# Nanobody replacements against a Paenibacillus response regulator

The target was a LytR/AlgR family response regulator transcription factor from Paenibacillus.

Target sequence: MAICINNPALSKEISNRLRQCCFPNGIQVSITYHNENSLLREMSSGKYDLIFLHVNIPRQQALQIVEKSNVNVIFVCTCLTVSFYSDLGAFDNVIFLKEPSIKDNICVLVNETLRLKSIREREVLLIKNQHGIFKVRLCDILFLENHDKSIHIHTQTEAITSFSTMKEYECKLVNHGFYRCHTSYIVNTNYIASIQANVLSLINNQTIPISRYRKKGLLETYSFHGVM

Starting nanobody, numbered sequentially like the target: EVQLVESGGGLVQTGDSLRLSCAASGSTFLINKMAWFRQAPGKQRELVARVAKNGDTYYADFAKVRFTISRDTAKQTVYLQMSSLRPEDTAVYYCAVRLLYVTYWGQGTQVTVSS

Structure prediction before any mutation:
């Protein structure tokens, strides 16, 4: 966890409260203190799950932190709503912590965030092929491809052949942020780095074609299941 | 755990109105976005409308004029008011809610618009 709060008393209070939380399954909390500049330098590595900000940080730096943290959950500590908050409220990964409820709710909110992450990481797909039955986590799948009359399920490390069809996988994956963007491709929208006129790029720099008539549905799925 | 219950679907005639509702229960305090999707037979599932926690809405082009999405935060319920219904609106309508890492889906409610 990273704390970027320029009020020392509030920073200490949050830190002390977090250390007192009961976290399930032997989860250990590591807390690192930052200013805005040191946080921006270190957050790109996926080092932090949770980031705590104060409302008094400069608006441009807060937006940079939020935009850069597509995998982090950001808790914004505040007394009241200001125009600054309306900009941050558009981001799915931002949670506002209002005083005085910070003390009462921080452990519940952190625990719920960790639980939701665990639920996503436990979702699996069973894949049958000539070599047996394989269990693959949905969060490890980048895309599915129909190539040479067989389905190839691409993870970050390997491709797994399947006996199932694209239509069967489209139905199985429709609730999990996957979208059939082309007759021969189903993409995990969580791993899209960019969407252009007729192609998308994944975070691993692979390009996937987009059918003209499917592009609108891809964008709608991407915006609902992903970060703004 | 979030559970979604859709209601308000049914068989109606062209030009009629329907109001769909979807009540979210369970651990609902981290819900950010609520939405309606639809899927006609043989078609790909498509967004109808969504509403964010801050009240921002988005509508698909076919829905902009005829449909209205609304959200009751106290009840954690999302509504879809559909007016001037057409046979092409015939589909299963699904409620969806987004919580950080996870999306929960309803079982769907059938809407059938006869000519």
């Amino acid at each position: 966890m990273a704390i970027c709060i320029n009020n020392p008393a509030l920073s200490k209070e949050i830190s002390n409260r977090l250390r007192q939380c009961c976290f399930p399954n032997g989860i250990q909390v590591s807390i690192t203190y930052h200013n805005e500049n040191s946080l921006l330098r270190e957050m790109s590595s996926g080092k932090y799950d949770l980031i705590f900000l104060h409302v008094n940080i400069p608006r441009q730096q807060a937006l940079q932190i939020v935009e850069k943290s597509n995998v982090n959950v950001i808790f914004v500590c505040t007394c009241l709503t200001v125009s600054f908050y309306s900009d941050l409220g558009a981001f799915d990964n931002v949670i506002f912590l209002k005083e005085p409820s910070i003390k009462d709710n921080i452990c519940v909110l952190v625990n719920e965030t960790l639980r939701l992450k665990s639920i996503r990481e436990r979702e699996v797909l069973l894949i049958k092929n000539q070599h047996g039955i394989f269990k693959v986590r949905l969060c490890d799948i980048l895309f599915l491809e129909n190539h040479d009359k067989s389905i190839h399920i691409h993870t970050q490390t390997e491709a797994i052949t399947s006996f199932s069809t694209m239509k069967e996988y489209e139905c199985k994956l429709v609730n999990h942020g996957f979208y059939r963007c082309h007759t021969s491709y189903i993409v995990n929208t969580n791993y899209i780095a960019s969407i252009q006129a007729n192609v998308l790029s994944l975070i691993n720099n692979q390009t996937i074609p987009i059918s003209r008539y499917r592009k609108k549905g891809l964008l709608e799925t991407y915006s609902f299941h992903g970060v703004m | 755990e979030v559970q979604l219950v859709e209601s308000g679907g049914g068989l109606v005639q062209t030009g009629d109105s329907l109001r769909l509702s979807c009540a979210a229960s369970g651990s609902t305090f981290l819900i950010n976005k609520m939405a309606w999707f639809r899927q006609a037979p043989g078609k790909q599932r498509e967004l109808v409308a969504r509403v964010a926690k801050n009240g921002d809405t988005y509508y698909a082009d076919f829905a902009k004029v005829r449909f209205t999405i609304s959200r009751d935060t106290a009840k954690q319920t999302v509504y879809l008011q559909m007016s001037s219904l057409r046979p092409e609106d015939t589909a299963v309508y699904y409620c969806a809610v987004r919580l950080l890492y996870v999306t929960y889906w309803g079982q769907g409610t059938q809407v059938t618009v006869s000519s």

All structures were computer models, and the effects on binding were predicted from them rather than measured.

## T103->W

When introduced into the starting binder, T103->W severely impaired predicted binding. This CDR3 threonine had rested against target F224 and H225, hydrogen bonding to the histidine. Tryptophan yielded no reliable binding pose, perhaps because its large ring could not fit there.

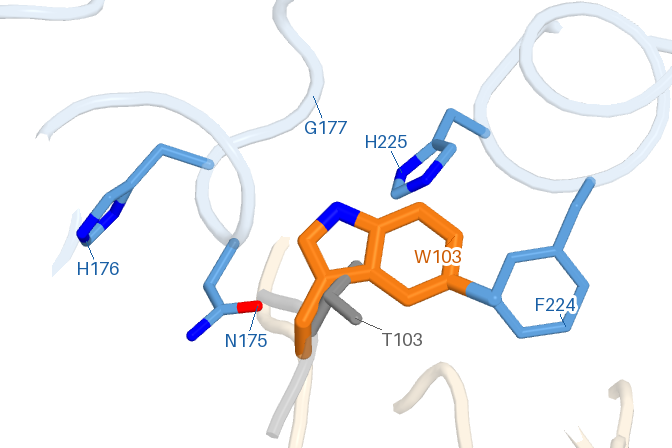
T103->W near target F224 and H225, with the old side chain gray, the new one orange and target residues blue. These views use one predicted model apiece and draw its polar contacts as dashes; the text goes by what most predictions agree on, which may be fewer bonds.

## Y58->F, L99->I and L100->M

With Y58->F, L99->I and L100->M applied, binding was expected to weaken. F58 touched more of the target helix around E220, and I99 still met target L116. M100, however, reached target N72 while losing leucine's contacts with V73, N93 and I95. That lost packing may have mattered, though no replacement could be blamed individually.

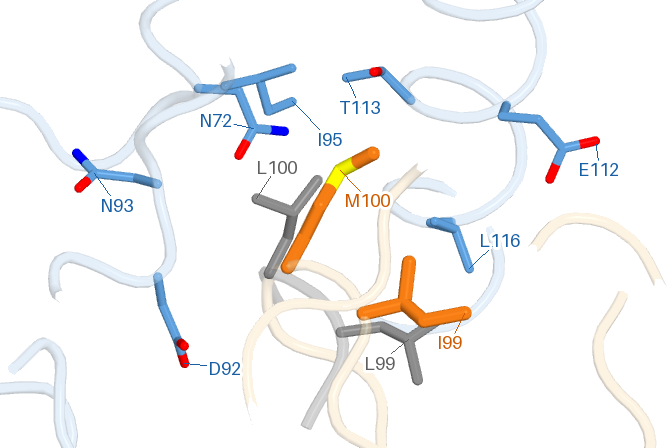
L99->I and L100->M near target N72, I95, T113 and L116.

## N32->T

As for N32->T, the binder ended up with better predicted binding. Asparagine at this CDR1 position had simply leaned on target D92. Threonine kept that contact and added a hydrogen bond, suggesting that its short, hydroxyl-bearing side chain suited the loop. This mutant became the reference.

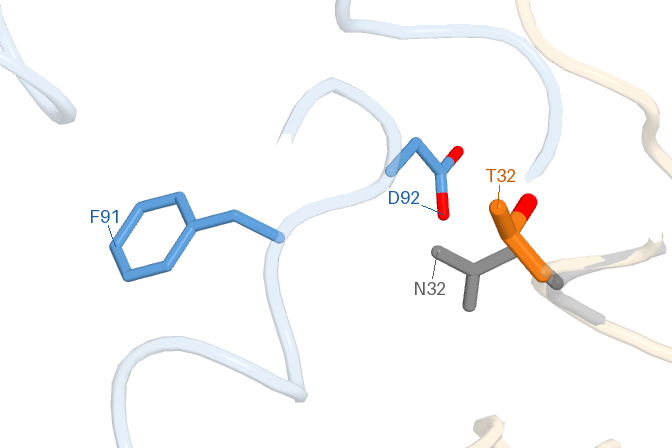
N32->T beside target F91 and D92.

## A96->N

The A96->N mutant performed far worse than the reference in the predictions. Alanine, at the base of CDR3, had sat against target F224, whereas asparagine gave no dependable model of the complex. A larger, polar group probably fitted poorly against that aromatic ring.

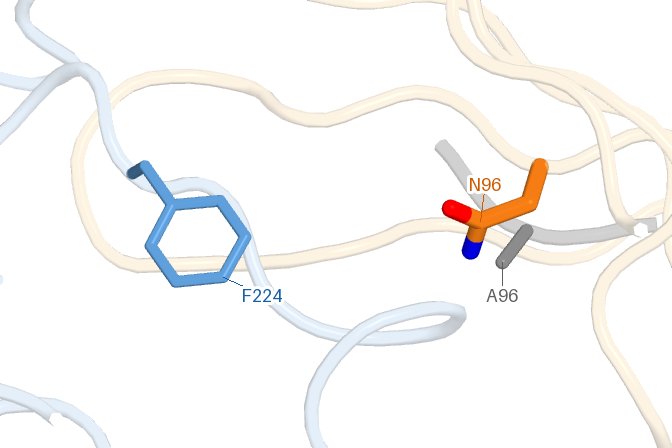
A96->N beside target F224.

## T103->P

Introducing T103->P sharply impaired modelled binding. Proline still touched target H225 but lost the hydrogen bond to it and the contact with F224. Since tryptophan had also fared badly, the site seemed to need threonine's combination of small size and a hydroxyl.

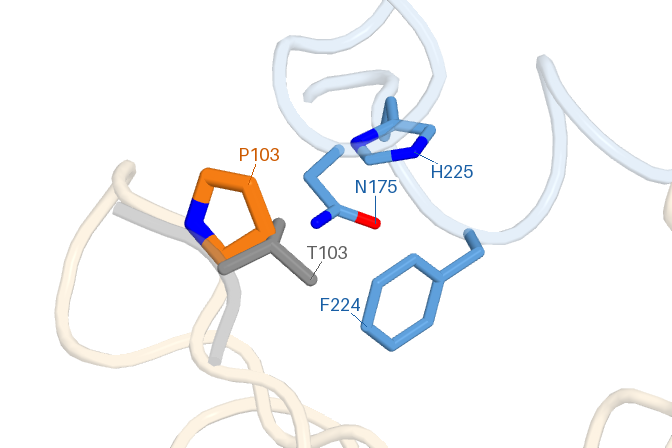
T103->P near target N175, F224 and H225.

## K33->W, Y101->W and T103->F

Applying K33->W, Y101->W and T103->F was predicted to weaken binding. W33 hydrogen bonded to target D92 but could not reproduce lysine's salt bridge. W101 stayed along the target's L116 helix, while F103 made no lasting contact. The binder shifted, and its A35 and F37 left target F224. The result fitted the earlier sensitivity at position 103, without isolating it.

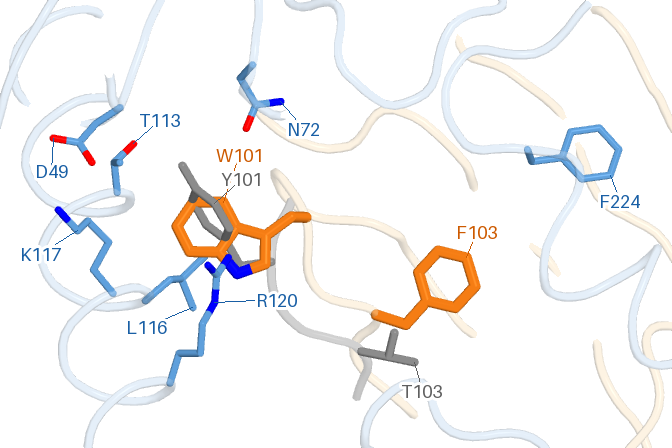
Y101->W and T103->F near target L116, K117, R120 and F224.

## N54->D

With N54->D, the binder ended up binding worse in the model. The CDR2 asparagine had touched target A90, but aspartate found no stable partner. A negative charge may have been harder to pull out of water beside this uncharged stretch of helix.

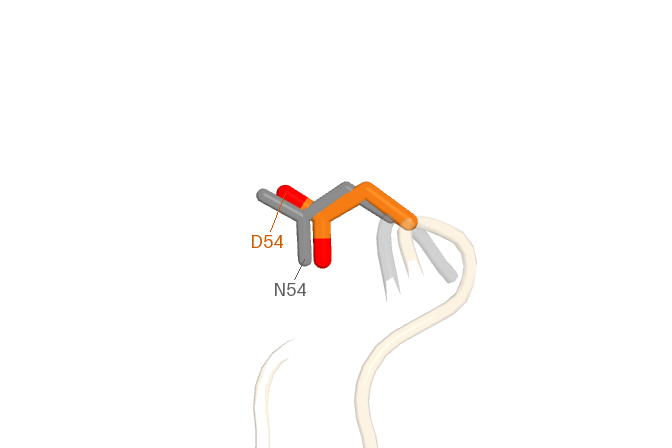
N54->D, with the old binder laid onto the new pose and no target residue close enough to draw.

## R98->K, L99->Y and V102->R

The mutant combining R98->K, L99->Y and V102->R was predicted to outperform the reference. K98 kept a hydrogen bond to the backbone of target H225, though it lost arginine's packing. Y99 held on to target L116 and added a hydrogen bond to E112. R102 gave up valine's contacts with target I119 and R120 for a salt bridge to E123.

Reaching the glutamates on either side of target L116 plausibly helped, but the individual contributions were unresolved. All three replacements entered the reference.

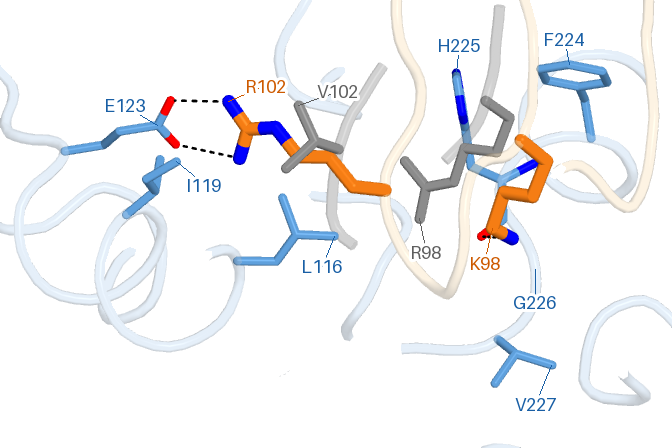
R98->K and V102->R near target L116, E123 and H225.

## Y99->L, Y101->R and R102->V

Together, Y99->L, Y101->R and R102->V impaired predicted binding. The reversions at 99 and 102 removed the bonds to target E112 and E123. R101 also left target L116 and brought its positive charge close to target R120. Lost attraction, new repulsion or both could have accounted for the decline.

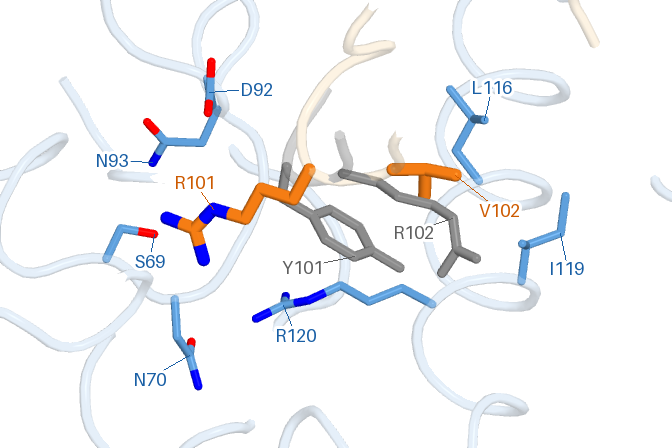
Y101->R and R102->V near target N93, L116, I119 and R120.

## K53->V

When K53->V was applied, binding was expected to weaken greatly. This CDR2 lysine had lain against target F96 and hydrogen bonded to the backbone of V94, while its own backbone bonded to target Y85. Valine only grazed target G89, presumably lacking both the reach and the polar tip for this site.

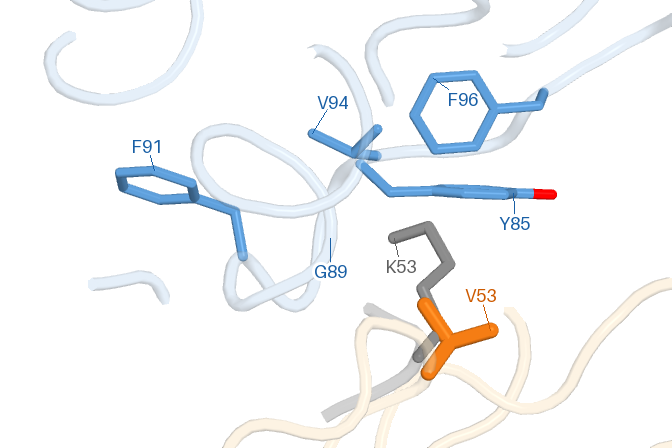
K53->V near target Y85, G89, V94 and F96.

## F29->G, L100->I and Y101->V

As for F29->G, L100->I and Y101->V, the binder came out worse in the predictions. Glycine abandoned the patch formed by target L97, N105 and V108. I100 kept leucine's contacts and added target L109, but V101 retained only L116. Removing both aromatic rings likely cost more packing than isoleucine could supply.

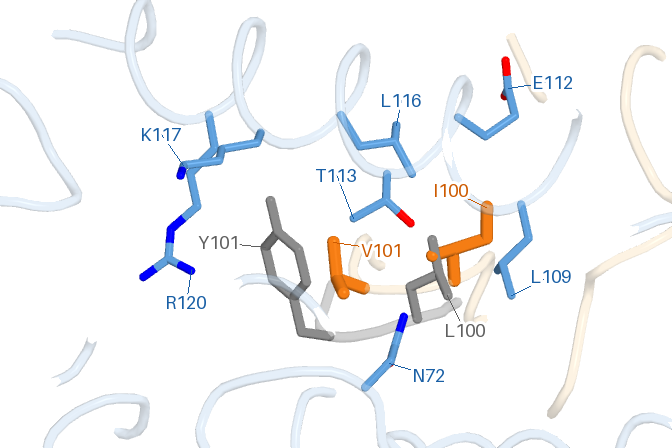
L100->I and Y101->V near target L109, E112, L116 and K117.

## N54->D, L100->H and Y101->L

The mutant carrying N54->D, L100->H and Y101->L fell far below the reference in computed binding. Aspartate again disengaged, this time losing a hydrogen bond to the backbone of target S86 and contacts with G89 and A90. H100 gained hydrogen bonds to target N72 and T113, but L101 left the L116 helix for N72. The new polar bonds evidently did not offset the losses.

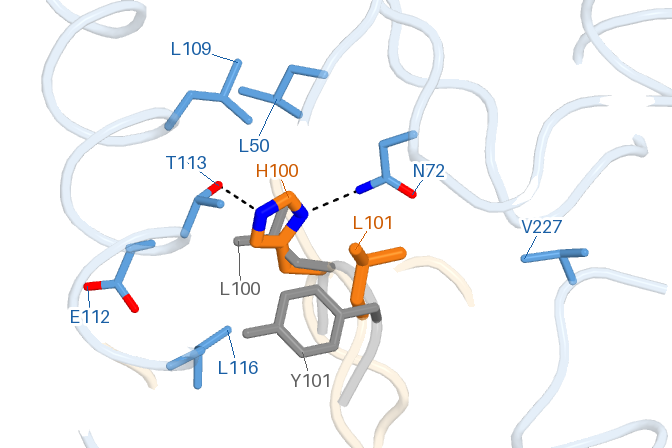
L100->H and Y101->L near target N72, T113 and L116.

## F29->T

Introduced alone, F29->T impaired predicted binding. Like glycine, threonine failed to maintain the CDR1 contacts with target L97, N105 and V108. This suggested that the largely hydrophobic patch needed a big, nonpolar side chain.

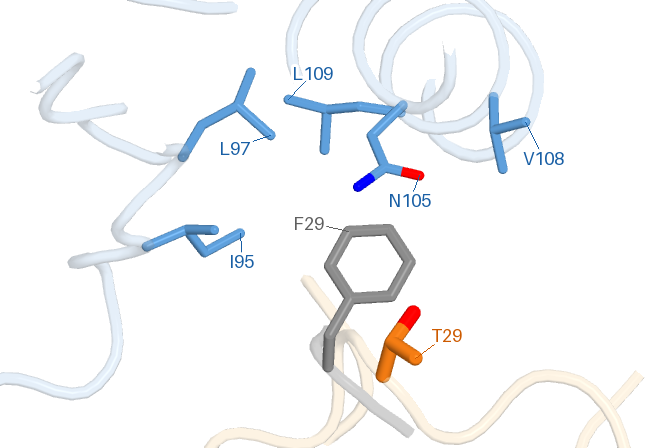
F29->T near target L97, N105 and V108.

## Y58->D

With Y58->D applied, binding was expected to stay about the same. Tyrosine had only brushed target E220, and aspartate made no consistent contact, so there was apparently little to lose. The reference kept its tyrosine.

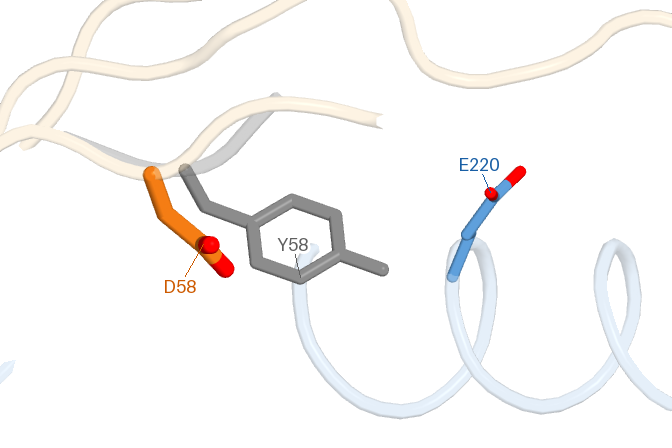
Y58->D near target E220.

## Y58->F

As for Y58->F, modelled binding was again about as good as before. Phenylalanine did not settle against the target either. With both an acid and a plain ring tolerated, position 58 appeared peripheral, and the reference stayed unchanged.

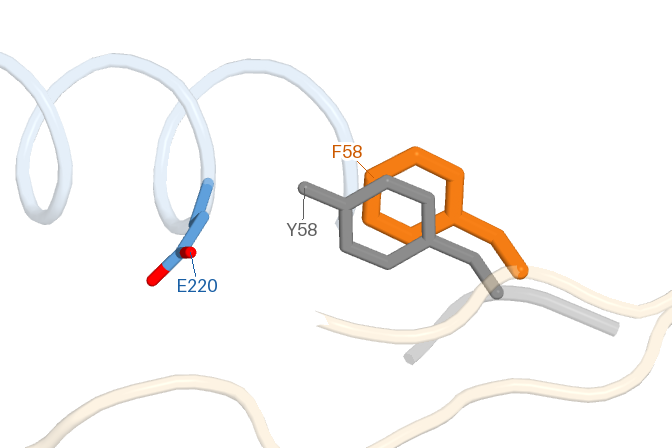
Y58->F near target E220.

## Y101->F

The Y101->F mutant performed better than the reference in the predictions and was carried forward. Tyrosine had hydrogen bonded to the backbone of target L116 and K117 and touched L116 and M228. Phenylalanine lost those bonds but lay against target L116, K117 and R120. Without the hydroxyl, the ring may have fitted better along the nonpolar stems of those basic side chains.

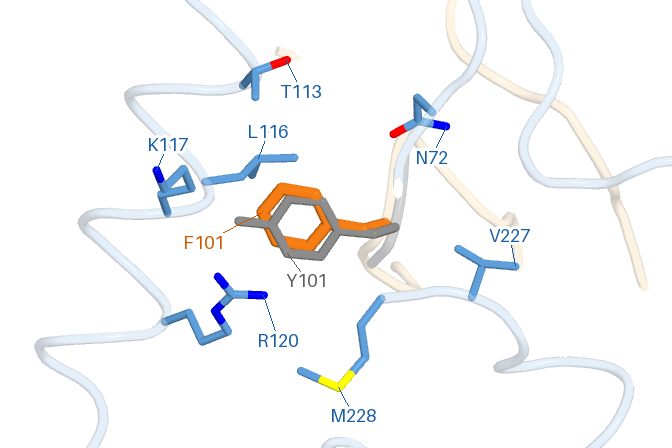
Y101->F near target L116, K117, R120 and M228.

## The final design

The best design carried N32->T, R98->K, L99->Y, Y101->F and V102->R. It was predicted to bind far better than the starting nanobody, with a confidently modelled interface.

Final sequence: EVQLVESGGGLVQTGDSLRLSCAASGSTFLITKMAWFRQAPGKQRELVARVAKNGDTYYADFAKVRFTISRDTAKQTVYLQMSSLRPEDTAVYYCAVKYLFRTYWGQGTQVTVSS

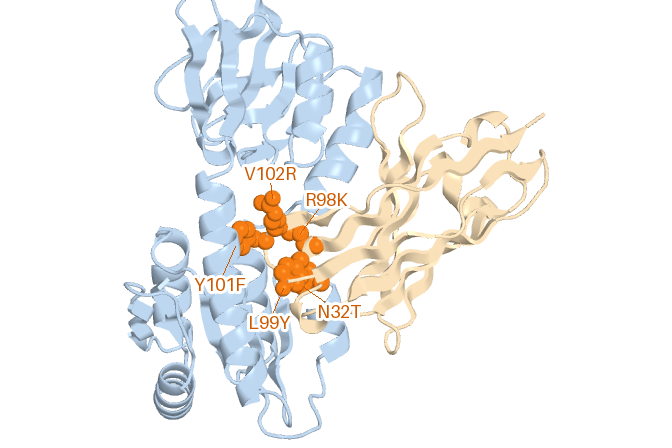
The final complex, with the target pale blue, the binder pale orange and side chains differing from the start as orange spheres.

## What this target wants from a binder

Along the target's L116 helix, the predictions favored nonpolar packing from binder L100 and F101, flanked by Y99 and R102 reaching target E112 and E123. The latter pair were only tested in combinations. Binder position 101 did best with a plain aromatic ring, and a positive charge there risked repulsion from target R120.

Around target F224 and H225, they favored small residues: alanine at binder position 96 and threonine at 103. Binder A35 and F37 also met F224. Added polar bulk at 96, and large rings or proline at 103, were best avoided.

At target D92, the favored arrangement was a hydrogen bond from binder T32 with salt bridges from K33 and K98. Elsewhere on the binder, the predictions preferred a large hydrophobic residue at 29, lysine over valine at 53 and neutral asparagine over aspartate at 54, while position 58 tolerated very different side chains.